Mutating an antibody Fv against a transcription regulator

The site on this transcription regulator is crowded with glutamates and aspartates, spread over helices, strands and loops among small polar and hydrophobic residues. Carboxylates are costly to take out of water, so a binder has to cover this surface while making up for the hydration it removes.

Target: MSTDGTSDLLDLLGEARNREILAATSRETLSAKELSEECDVALSTIYRRVDEMVEHDLLVERTRIESDGSHHSVFDANVDRVGVDVGDGTIEVSLHVREDAAERFSRIWSHIRGT

Starting Fv: VH: QVQLVQSGAEVKKPGASVKVSCKASGYTFTRHAIHWVRQAPGQGLEWMGRINPKKGTAKYAPRLQDRVTMTRDTSTSTVYMELSSLRSEDTAVYYCARLGFGARDENSIKDYWGQGTTVTVSS VL: DVVMTQSPLSLPVTLGQPASISCKSSQSLLAGDYGNALNWFQQRPGQSPRRLIYKASKRDSGVPDRFSGSGSGTDFTLKISRVEAEDVGVYYCMQDLEDPDTFGQGTRLEIK

This is the structural model for those sequences.
Amino acid sequence: MSTDGTSDLLDLLGEARNREILAATSRETLSAKELSEECDVALSTIYRRVDEMVEHDLLVERTRIESDGSHHSVFDANVDRVGVDVGDGTIEVSLHVREDAAERFSRIWSHIRGT
Amino acid sequence: QVQLVQSGAEVKKPGASVKVSCKASGYTFTRHAIHWVRQAPGQGLEWMGRINPKKGTAKYAPRLQDRVTMTRDTSTSTVYMELSSLRSEDTAVYYCARLGFGARDENSIKDYWGQGTTVTVSS
Amino acid sequence: DVVMTQSPLSLPVTLGQPASISCKSSQSLLAGDYGNALNWFQQRPGQSPRRLIYKASKRDSGVPDRFSGSGSGTDFTLKISRVEAEDVGVYYCMQDLEDPDTFGQGTRLEIK
């Protein structure tokens, strides 16, 4: 992971709303609209943040099928621990992928090594 | 059976305050936001705000934010909307509503509304 | 604030005929994979409002299939394929993409 990637991840975790999203989705699966109401922010803000958090492997997006056959995206926390190592002139961030999310990731998604 | 039951009609003078209650039942109170919407006679719907009953925090329409306060009591599953410095233009029916939007509404997507509370402001 | 503009504001219709209501927003309501944050409500005379459509095109539970929503971005339409007497009332679009939530002016549907 590059220095820019580490900085982006720390910036995401530095935002209180992103931490709230991560915490809420660690307890239950939620849609973007449910996160909007849970976190007291507009849906537009939630959409942008969850997209970024999925891109950086903090969240995992799943498709839920409604009883009427329609589909919508729901989100779960992808990680249960984030480690920050301060070394010789560098900072490294490591993600510990949740067991359930890791199993789904491995079965559906091509492998992303080093994450 | 989700139900929202509002307090009764109010008659107020200009400059007073009114506090409308909305008692929720039939679901886990802290898991769903409650919205407040008002409707002046012969007029359309105006969104006033929403409250997060878990946190007790609210978002208000900017036009009303100086005069509206929303609170809740988790022990009675009740939300409150208080509007201060009343004017005749605040004469309206005030509704509380719960809107269903997703995973927490897995079996059924539908809204639930209180019966409305008429507030009349007259000199 | 996002401005929601409905047309027509008054819609007399013959029983059994189709009805169509337009709603335009001052900005795009598209929220990526969520879809469009546009809702339609019905208010029958003397009653509380009731949501018919969410995400521009999805019917709420128990809403008859003669109601359909379409559109994307800034232009949206509610259609009633065959108007029934119980459809009399006022119809509102509402966006919930940005705070504050905002309603259109309402369209009063009447039977000729």
């Amino acid at each position: 992971m590059s220095t820019d990637g580490t900085s982006d991840l720390l910036d995401l975790l530095g935002e209180a709303r992103n931490r709230e999203i991560l915490a809420a989705t660690s307890r239950e699966t939620l849609s973007a609209k449910e996160l909007s109401e849970e976190c007291d922010v507009a849906l537009s803000t939630i959409y942008r943040r969850v997209d970024e958090m999925v891109e950086h492997d903090l969240l995992v997006e799943r498709t839920r099928i409604e009883s009427d056959g329609s589909h919508h995206s729901v989100f779960d926390a992808n990680v249960d621990r984030v480690g920050v190592d301060v070394g010789d002139g560098t900072i490294e961030v490591s993600l510990h992928v949740r067991e359930d999310a890791a199993e789904r990731f491995s079965r559906i998604w091509s492998h992303i090594r080093g994450t | 059976q989700v139900q929202l039951v509002q307090s009764g009609a109010e008659v107020k003078k200009p400059g007073a305050s009114v506090k409308v209650s909305c008692k929720a039942s039939g679901y886990t109170f802290t898991r769903h936001a409650i919205h407040w919407v008002r409707q002046a006679p012969g007029q359309g719907l105006e969104w006033m705000g929403r409250i997060n009953p878990k946190k007790g925090t609210a978002k208000y329409a900017p036009r009303l934010q100086d005069r509206v306060t929303m609170t809740r009591d988790t022990s009675t599953s009740t939300v409150y909307m208080e509007l201060s410095s009343l004017r005749s233009e605040d004469t309206a029916v005030y509704y509380c509503a719960r809107l269903g939007f997703g995973a927490r509404d897995e079996n059924s997507i539908k809204d639930y509304w209180g019966q409305g509370t008429t507030v009349t402001v007259s000199s | 604030d996002v401005v929601m503009t409905q047309s027509p504001l008054s819609l007399p219709v013959t029983l059994g005929q189709p009805a169509s209501i337009s709603c335009k927003s001052s900005q795009s309501l598209l929220a990526g994979d969520y879809g469009n944050a546009l809702n339609w409500f019905q208010q029958r005379p003397g009653q509380s409002p009731r949501r018919l459509i969410y995400k521009a095109s999805k019917r709420d539970s128990g809403v008859p299939d003669r109601f359909s929503g379409s559109g994307s971005g800034t232009d949206f339409t509610l259609k009633i394929s065959r108007v029934e007497a119980e459809d009399v009332g006022v119809y509102y679009c509402m966006q919930d993409l940005e705070d504050p939530d905002t309603f259109g002016q309402g369209t009063r549907l009447e039977i000729k």

Every structure and effect here is computed from a comparison of predicted interfaces, and none is measured. Binder residues are marked heavy or light, and numbering runs sequentially along each chain. Each variant is built on the reference, the best design so far, which at first is the starting Fv.

Variant 1. Basically, heavy G102Q pushes predicted binding downward. In CDR-H3, heavy Gly102 grazes target Ser31, Glu34, Glu66 and His72, while glutamine grazes only the first two. The light chain gains hydrogen bonds, but heavy His35, Lys59 and Phe101 lose theirs to target Glu37, Asp40 and Ser31, respectively. The longer side chain may disturb how the heavy chain sits.

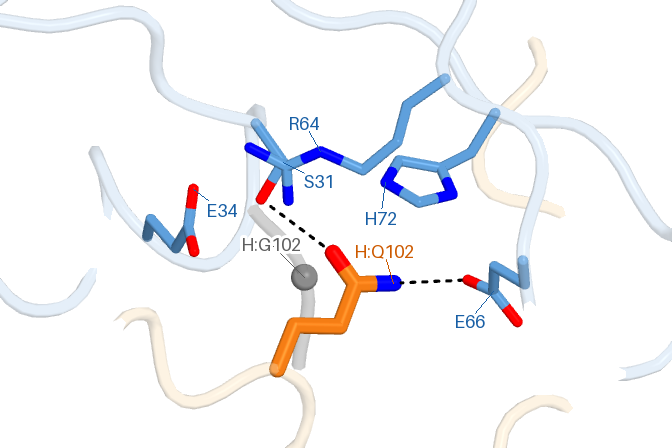
Heavy G102Q, with the old residue gray, the new one orange, and target Ser31, Glu34, Arg64, Glu66 and His72 blue. Here and below, any dashes link polar atoms that lie close in one sampled model; the text goes by what most predictions agree on, which may be fewer bonds.

Variant 2. Modelling heavy N52H suggests much poorer binding to the target. Heavy Asn52 in CDR-H2 hydrogen-bonds to target Asp40 and to the backbone of target Glu37 and Glu38. With histidine, the complex cannot be placed reliably. A bulkier ring plausibly fails to reproduce the small amide's bonding geometry.

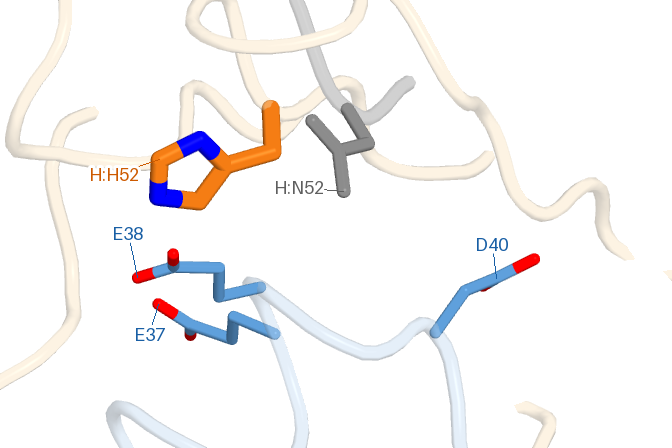
Heavy N52H with target Glu37, Glu38 and Asp40.

Variant 3. Introduce heavy R31D and what you get is a steep decline in predicted binding. Heavy Arg31 in CDR-H1 forms a salt bridge with target Glu28. The variant yields no trustworthy structure, but reversing the charge presumably turns that attraction into repulsion.

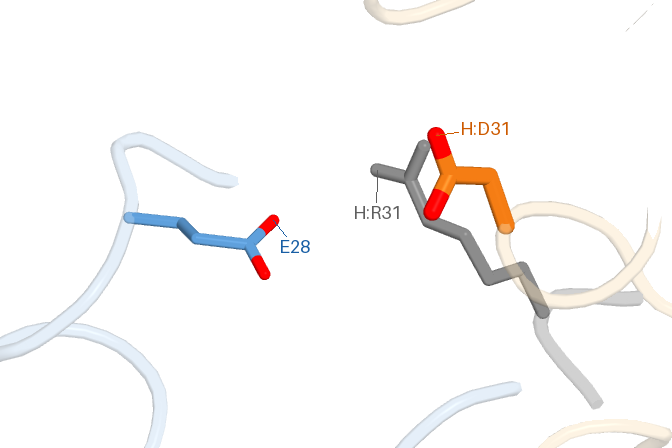
Heavy R31D with target Glu28.

Variant 4. Binding is examined for heavy G102F, and the computed result is a loss relative to the reference. Of glycine's faint contacts, phenylalanine keeps only the one with target Glu34. The hydrogen bonds from heavy Lys59 and Phe101 disappear again, and heavy Ile109 stops packing against target Glu66. Two chemically different side chains now fare poorly here, which points to bulk.

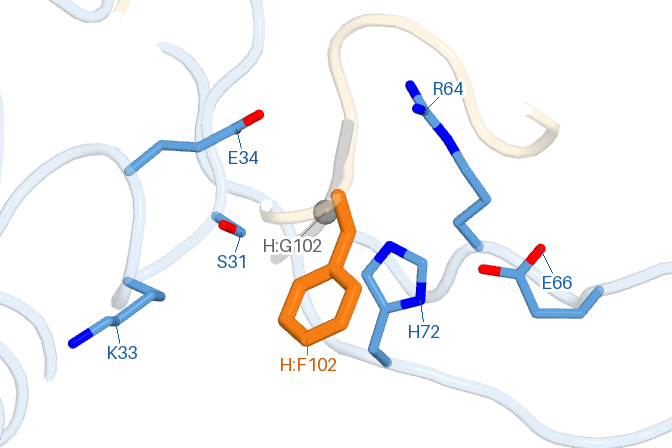
Heavy G102F with target Ser31, Lys33, Glu34, Arg64, Glu66 and His72.

Variant 5. Basically, light Y34H pushes predicted binding upward. Light Tyr34 in CDR-L1 rests against target Leu43, whereas histidine lies against target Tyr47 and Asp51 and hydrogen-bonds to the aspartate. Light Asp33 also no longer sits near the like-charged target Glu61. Both changes probably help, outweighing a lost hydrogen bond from heavy Lys59 to the backbone of target Asp40. This variant becomes the reference.

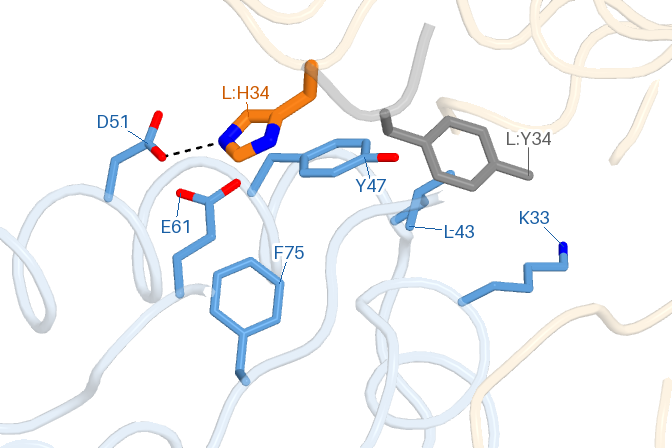
Light Y34H with target Lys33, Leu43, Tyr47, Asp51, Glu61 and Phe75.

Variant 6. Modelling light L97F suggests essentially unchanged binding. Light Leu97 in CDR-L3 makes backbone-to-backbone hydrogen bonds with target Leu43 and Ser44. Phenylalanine keeps these and adds a backbone bond to target Ser44, but gives up packing against target Tyr47. Much of this position's contribution seems to come from its main chain. Leucine stays.

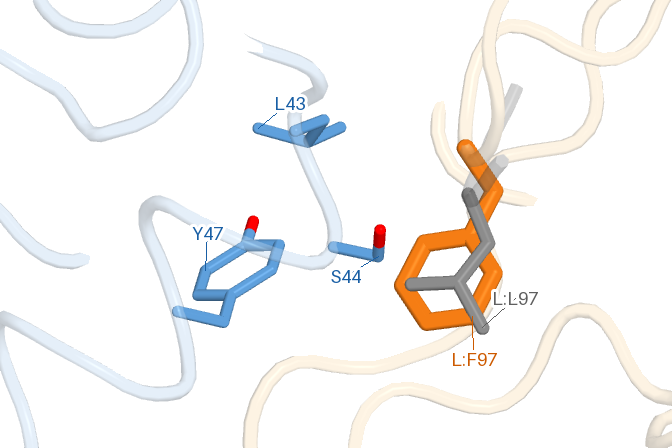
Light L97F with target Leu43, Ser44 and Tyr47.

Variant 7. Introduce light E98V and what you get is no real shift in predicted binding. Light Glu98 in CDR-L3 hydrogen-bonds to target Ser44, while valine only brushes target Ala42 and Ser44. The bond appears dispensable, perhaps because water serves the serine about as well. The reference is unchanged.

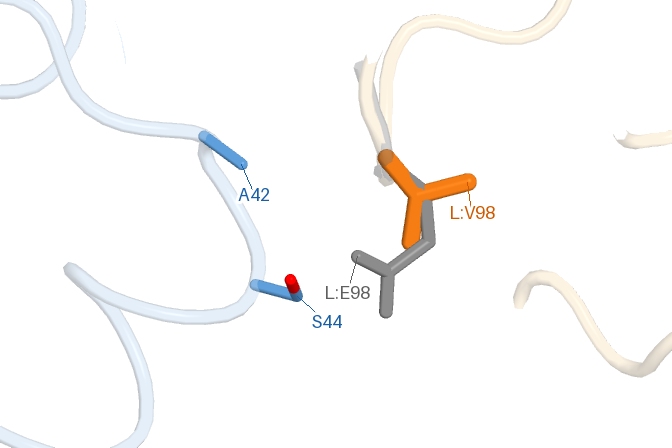
Light E98V with target Ala42 and Ser44.

Variant 8. For light A31V, the computed binding result is parity with the reference. Alanine and valine at this CDR-L1 position both lean on target Tyr47, but in the variant light Leu97 loses its contact with that ring. The extra methyl groups may just redistribute the packing, and alanine is kept.

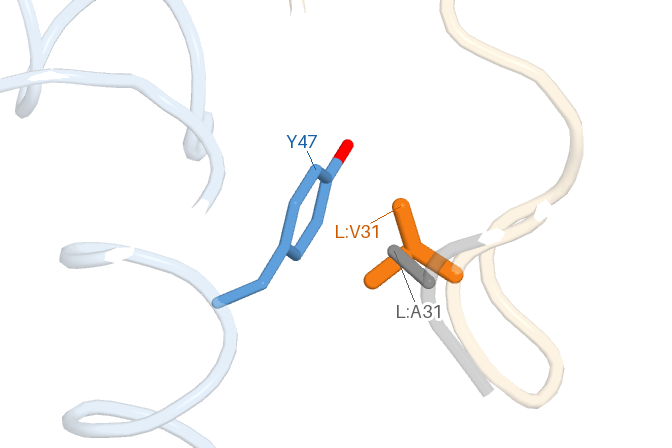
Light A31V with target Tyr47.

Variant 9. Basically, heavy R104L pushes predicted binding downward. Heavy Arg104 in CDR-H3 forms salt bridges with target Glu28 and Glu38, lies along target Leu30 and Glu34, and bonds to the latter through its own backbone. Leucine manages only a packing contact with target Thr29. Hydrocarbon alone seems a poor substitute for a long cation among these acids.

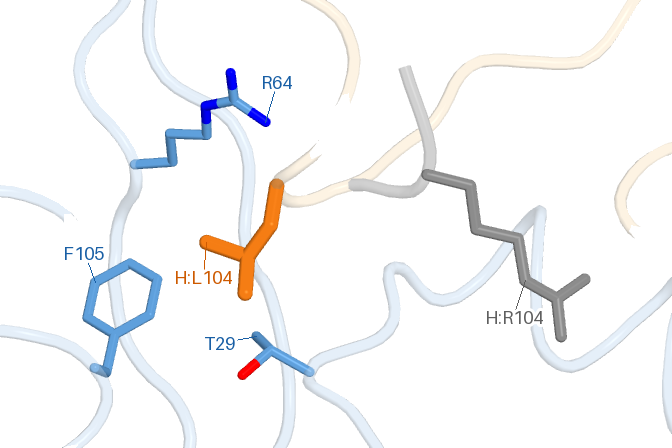
Heavy R104L, with the old binder overlaid on the new pose, and target Thr29, Arg64 and Phe105.

Variant 10. Modelling light E98N suggests binding stays about level. Asparagine preserves the glutamate's hydrogen bond to target Ser44. Together with the valine result, this implies that neither the negative charge nor the bond matters much. The mutation is not carried forward.

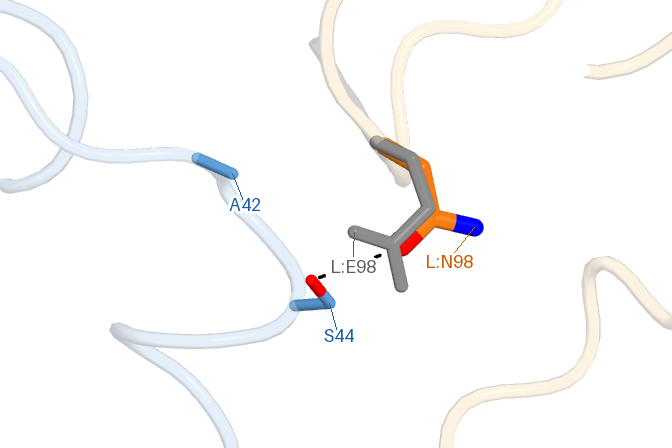
Light E98N with target Ala42 and Ser44.

Variant 11. Introduce heavy G102A and predicted binding hardly moves. Glycine in this reference skims target Glu34, Arg64, Glu66 and His72, and alanine skims the first two without altering contacts elsewhere. A methyl group apparently fits where glutamine and phenylalanine are disruptive, but it brings no benefit, so glycine remains.

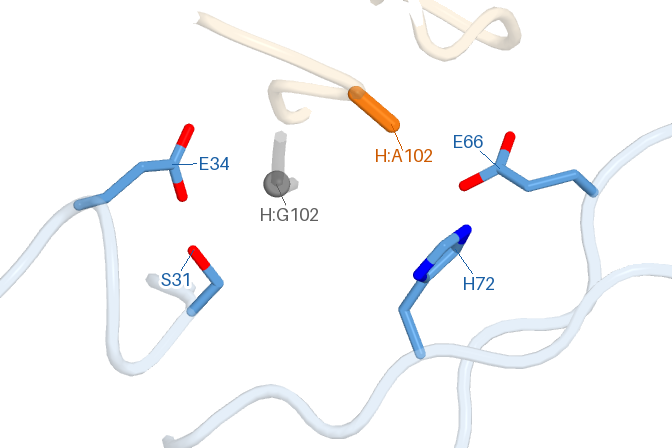
Heavy G102A with target Ser31, Glu34, Glu66 and His72.

Variant 12. Binding is examined for heavy A103P, and the computed result is a gain over the reference. Heavy Ala103 in CDR-H3 touches target Thr29 and makes backbone hydrogen bonds to target Glu34 and Arg64. Proline gives up those bonds but nestles against target Thr29, Leu30, Ser31, Arg64 and Val74. The broader packing probably repays the loss, and the ring may also stiffen the loop in a suitable shape. This variant, which retains light His34, becomes the reference.

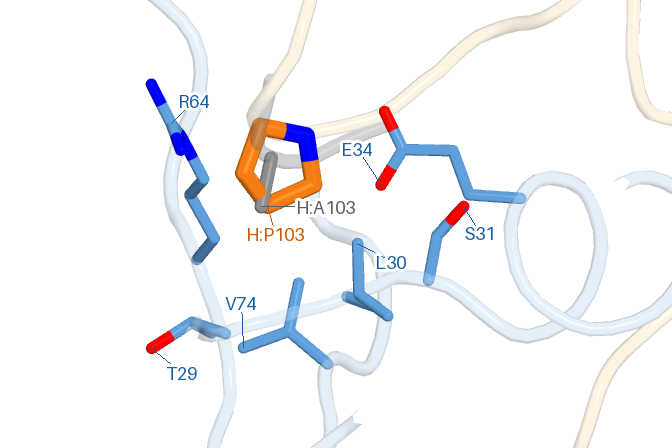
Heavy A103P with target Thr29, Leu30, Ser31, Glu34, Arg64 and Val74.

Variant 13. Basically, the reversion light H34Y pushes predicted binding sharply downward. Tyrosine contacts target Ala32, Tyr47 and Ser73, but lacks histidine's packing and hydrogen bond with target Asp51. Since both rings reach target Tyr47, the aspartate interaction is the likelier source of histidine's advantage.

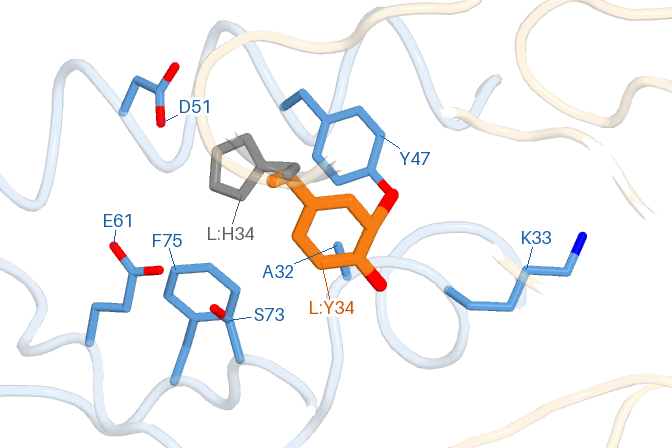
Light H34Y with target Ala32, Lys33, Tyr47, Asp51, Glu61, Ser73 and Phe75.

Variant 14. Modelling heavy R104S suggests far poorer binding. Serine holds no persistent contact with the target, so the salt bridges to target Glu28 and Glu38 are gone. Heavy Pro103 also comes away from target Thr29 and Leu30, and heavy Phe101 loses its backbone bond to target Ser31. The arginine seems to anchor its neighbours in the loop as well.

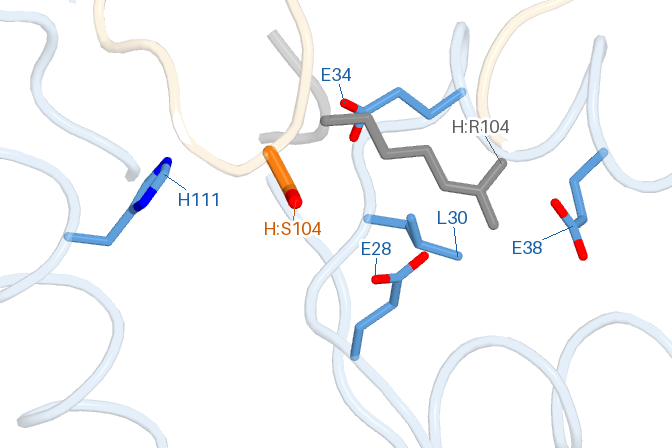
Heavy R104S with target Glu28, Leu30, Glu34, Glu38 and His111.

Variant 15. Introduce heavy G102F, now beside heavy Pro103, and what you get is a decline in predicted binding. Where glycine only grazes target Ser31 and Glu34, the ring packs against target Glu34 and Glu37, and heavy Arg104 gains a salt bridge to target Glu34. However, heavy Pro103 loses target Thr29 and Leu30, and heavy Lys59 loses target Asp40. The new contacts appear to be worth less than the packing they displace.

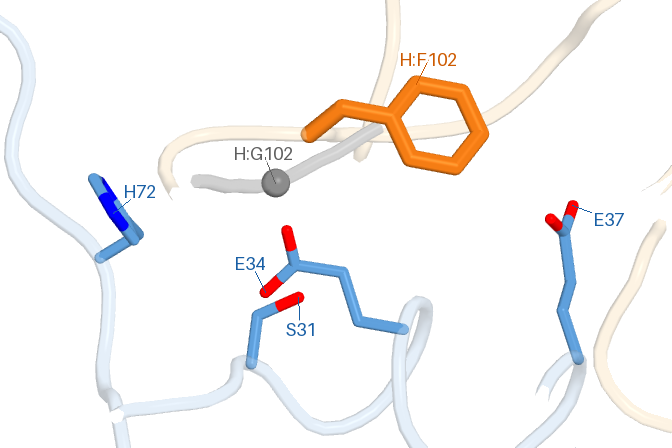
Heavy G102F with target Ser31, Glu34, Glu37 and His72.

Variant 16. For heavy I109N, computed binding comes out on a par with the reference. By this stage heavy Ile109 in CDR-H3 has only a glancing contact with target Glu66, as does asparagine. The position seems too peripheral for polarity to matter, and isoleucine stays.

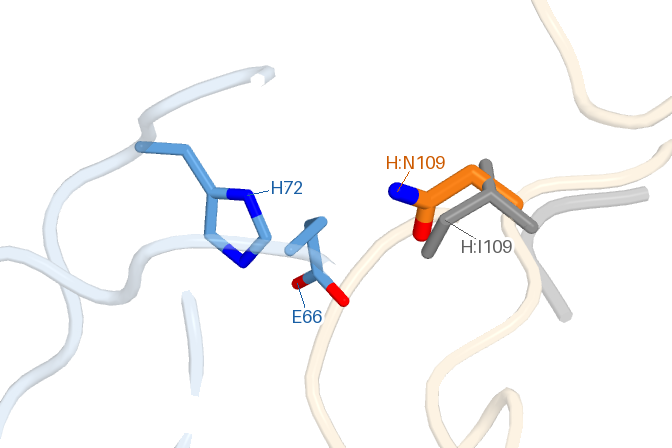
Heavy I109N with target Glu66 and His72.

Variant 17. Basically, heavy R104N pushes predicted binding far downward. Asparagine finds no lasting partner in place of arginine's salt bridges and packing, and the Fv shifts on the target. Heavy Lys54 loses its salt bridge to target Glu38, while heavy Lys59 and Pro103 come off target Asp40 and Leu30, respectively. As with leucine and serine, the likely problem is a lack of charge and reach.

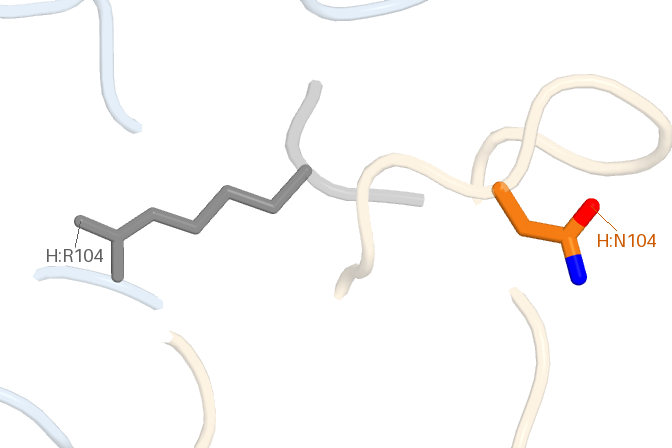
Heavy R104N, with the old binder overlaid on the new pose and no target residue near enough to draw.

The best design is variant 12, which combines light Y34H with heavy A103P. It is predicted to bind far better than the starting Fv, and its interface is modelled with confidence.

Final Fv: VH: QVQLVQSGAEVKKPGASVKVSCKASGYTFTRHAIHWVRQAPGQGLEWMGRINPKKGTAKYAPRLQDRVTMTRDTSTSTVYMELSSLRSEDTAVYYCARLGFGPRDENSIKDYWGQGTTVTVSS VL: DVVMTQSPLSLPVTLGQPASISCKSSQSLLAGDHGNALNWFQQRPGQSPRRLIYKASKRDSGVPDRFSGSGSGTDFTLKISRVEAEDVGVYYCMQDLEDPDTFGQGTRLEIK

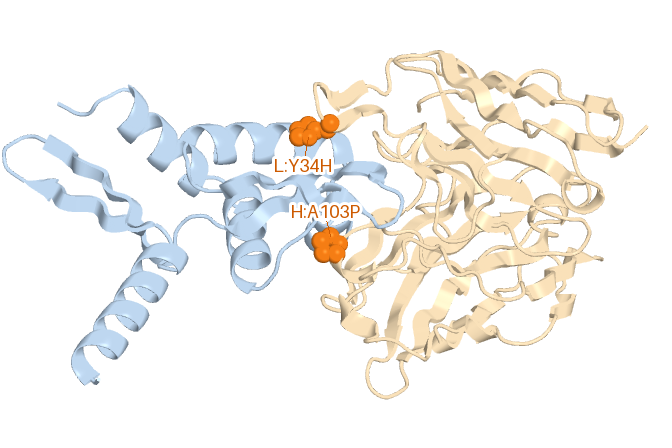
The final complex, with the target pale blue, the binder pale orange, and light His34 and heavy Pro103 as orange spheres.

Against this target, the predictions favor cations and well-placed hydrogen-bond donors facing the acids. Heavy Arg104 spans target Glu28 and Glu38, heavy Arg31 also pairs with target Glu28, and the compact amide of heavy Asn52 meets target Asp40 and the nearby backbone. Heavy Lys54 and Lys55 add salt bridges, as does light Asp96 with target Lys33, though no variant tests them. The predictions also favor proline at heavy 103, fitting the patch around target Thr29 and Val74, and histidine at light 34, packing against target Tyr47 while bonding to target Asp51.

The changes to avoid, on these predictions, are a shorter neutral residue at heavy 104, an acid at heavy 31, histidine at heavy 52 and tyrosine at light 34. Heavy 102 is best kept as small as glycine or alanine, even when a larger residue makes more contacts of its own. Light 31, 97 and 98 and heavy 109 tolerate the substitutions tried, with no predicted gain.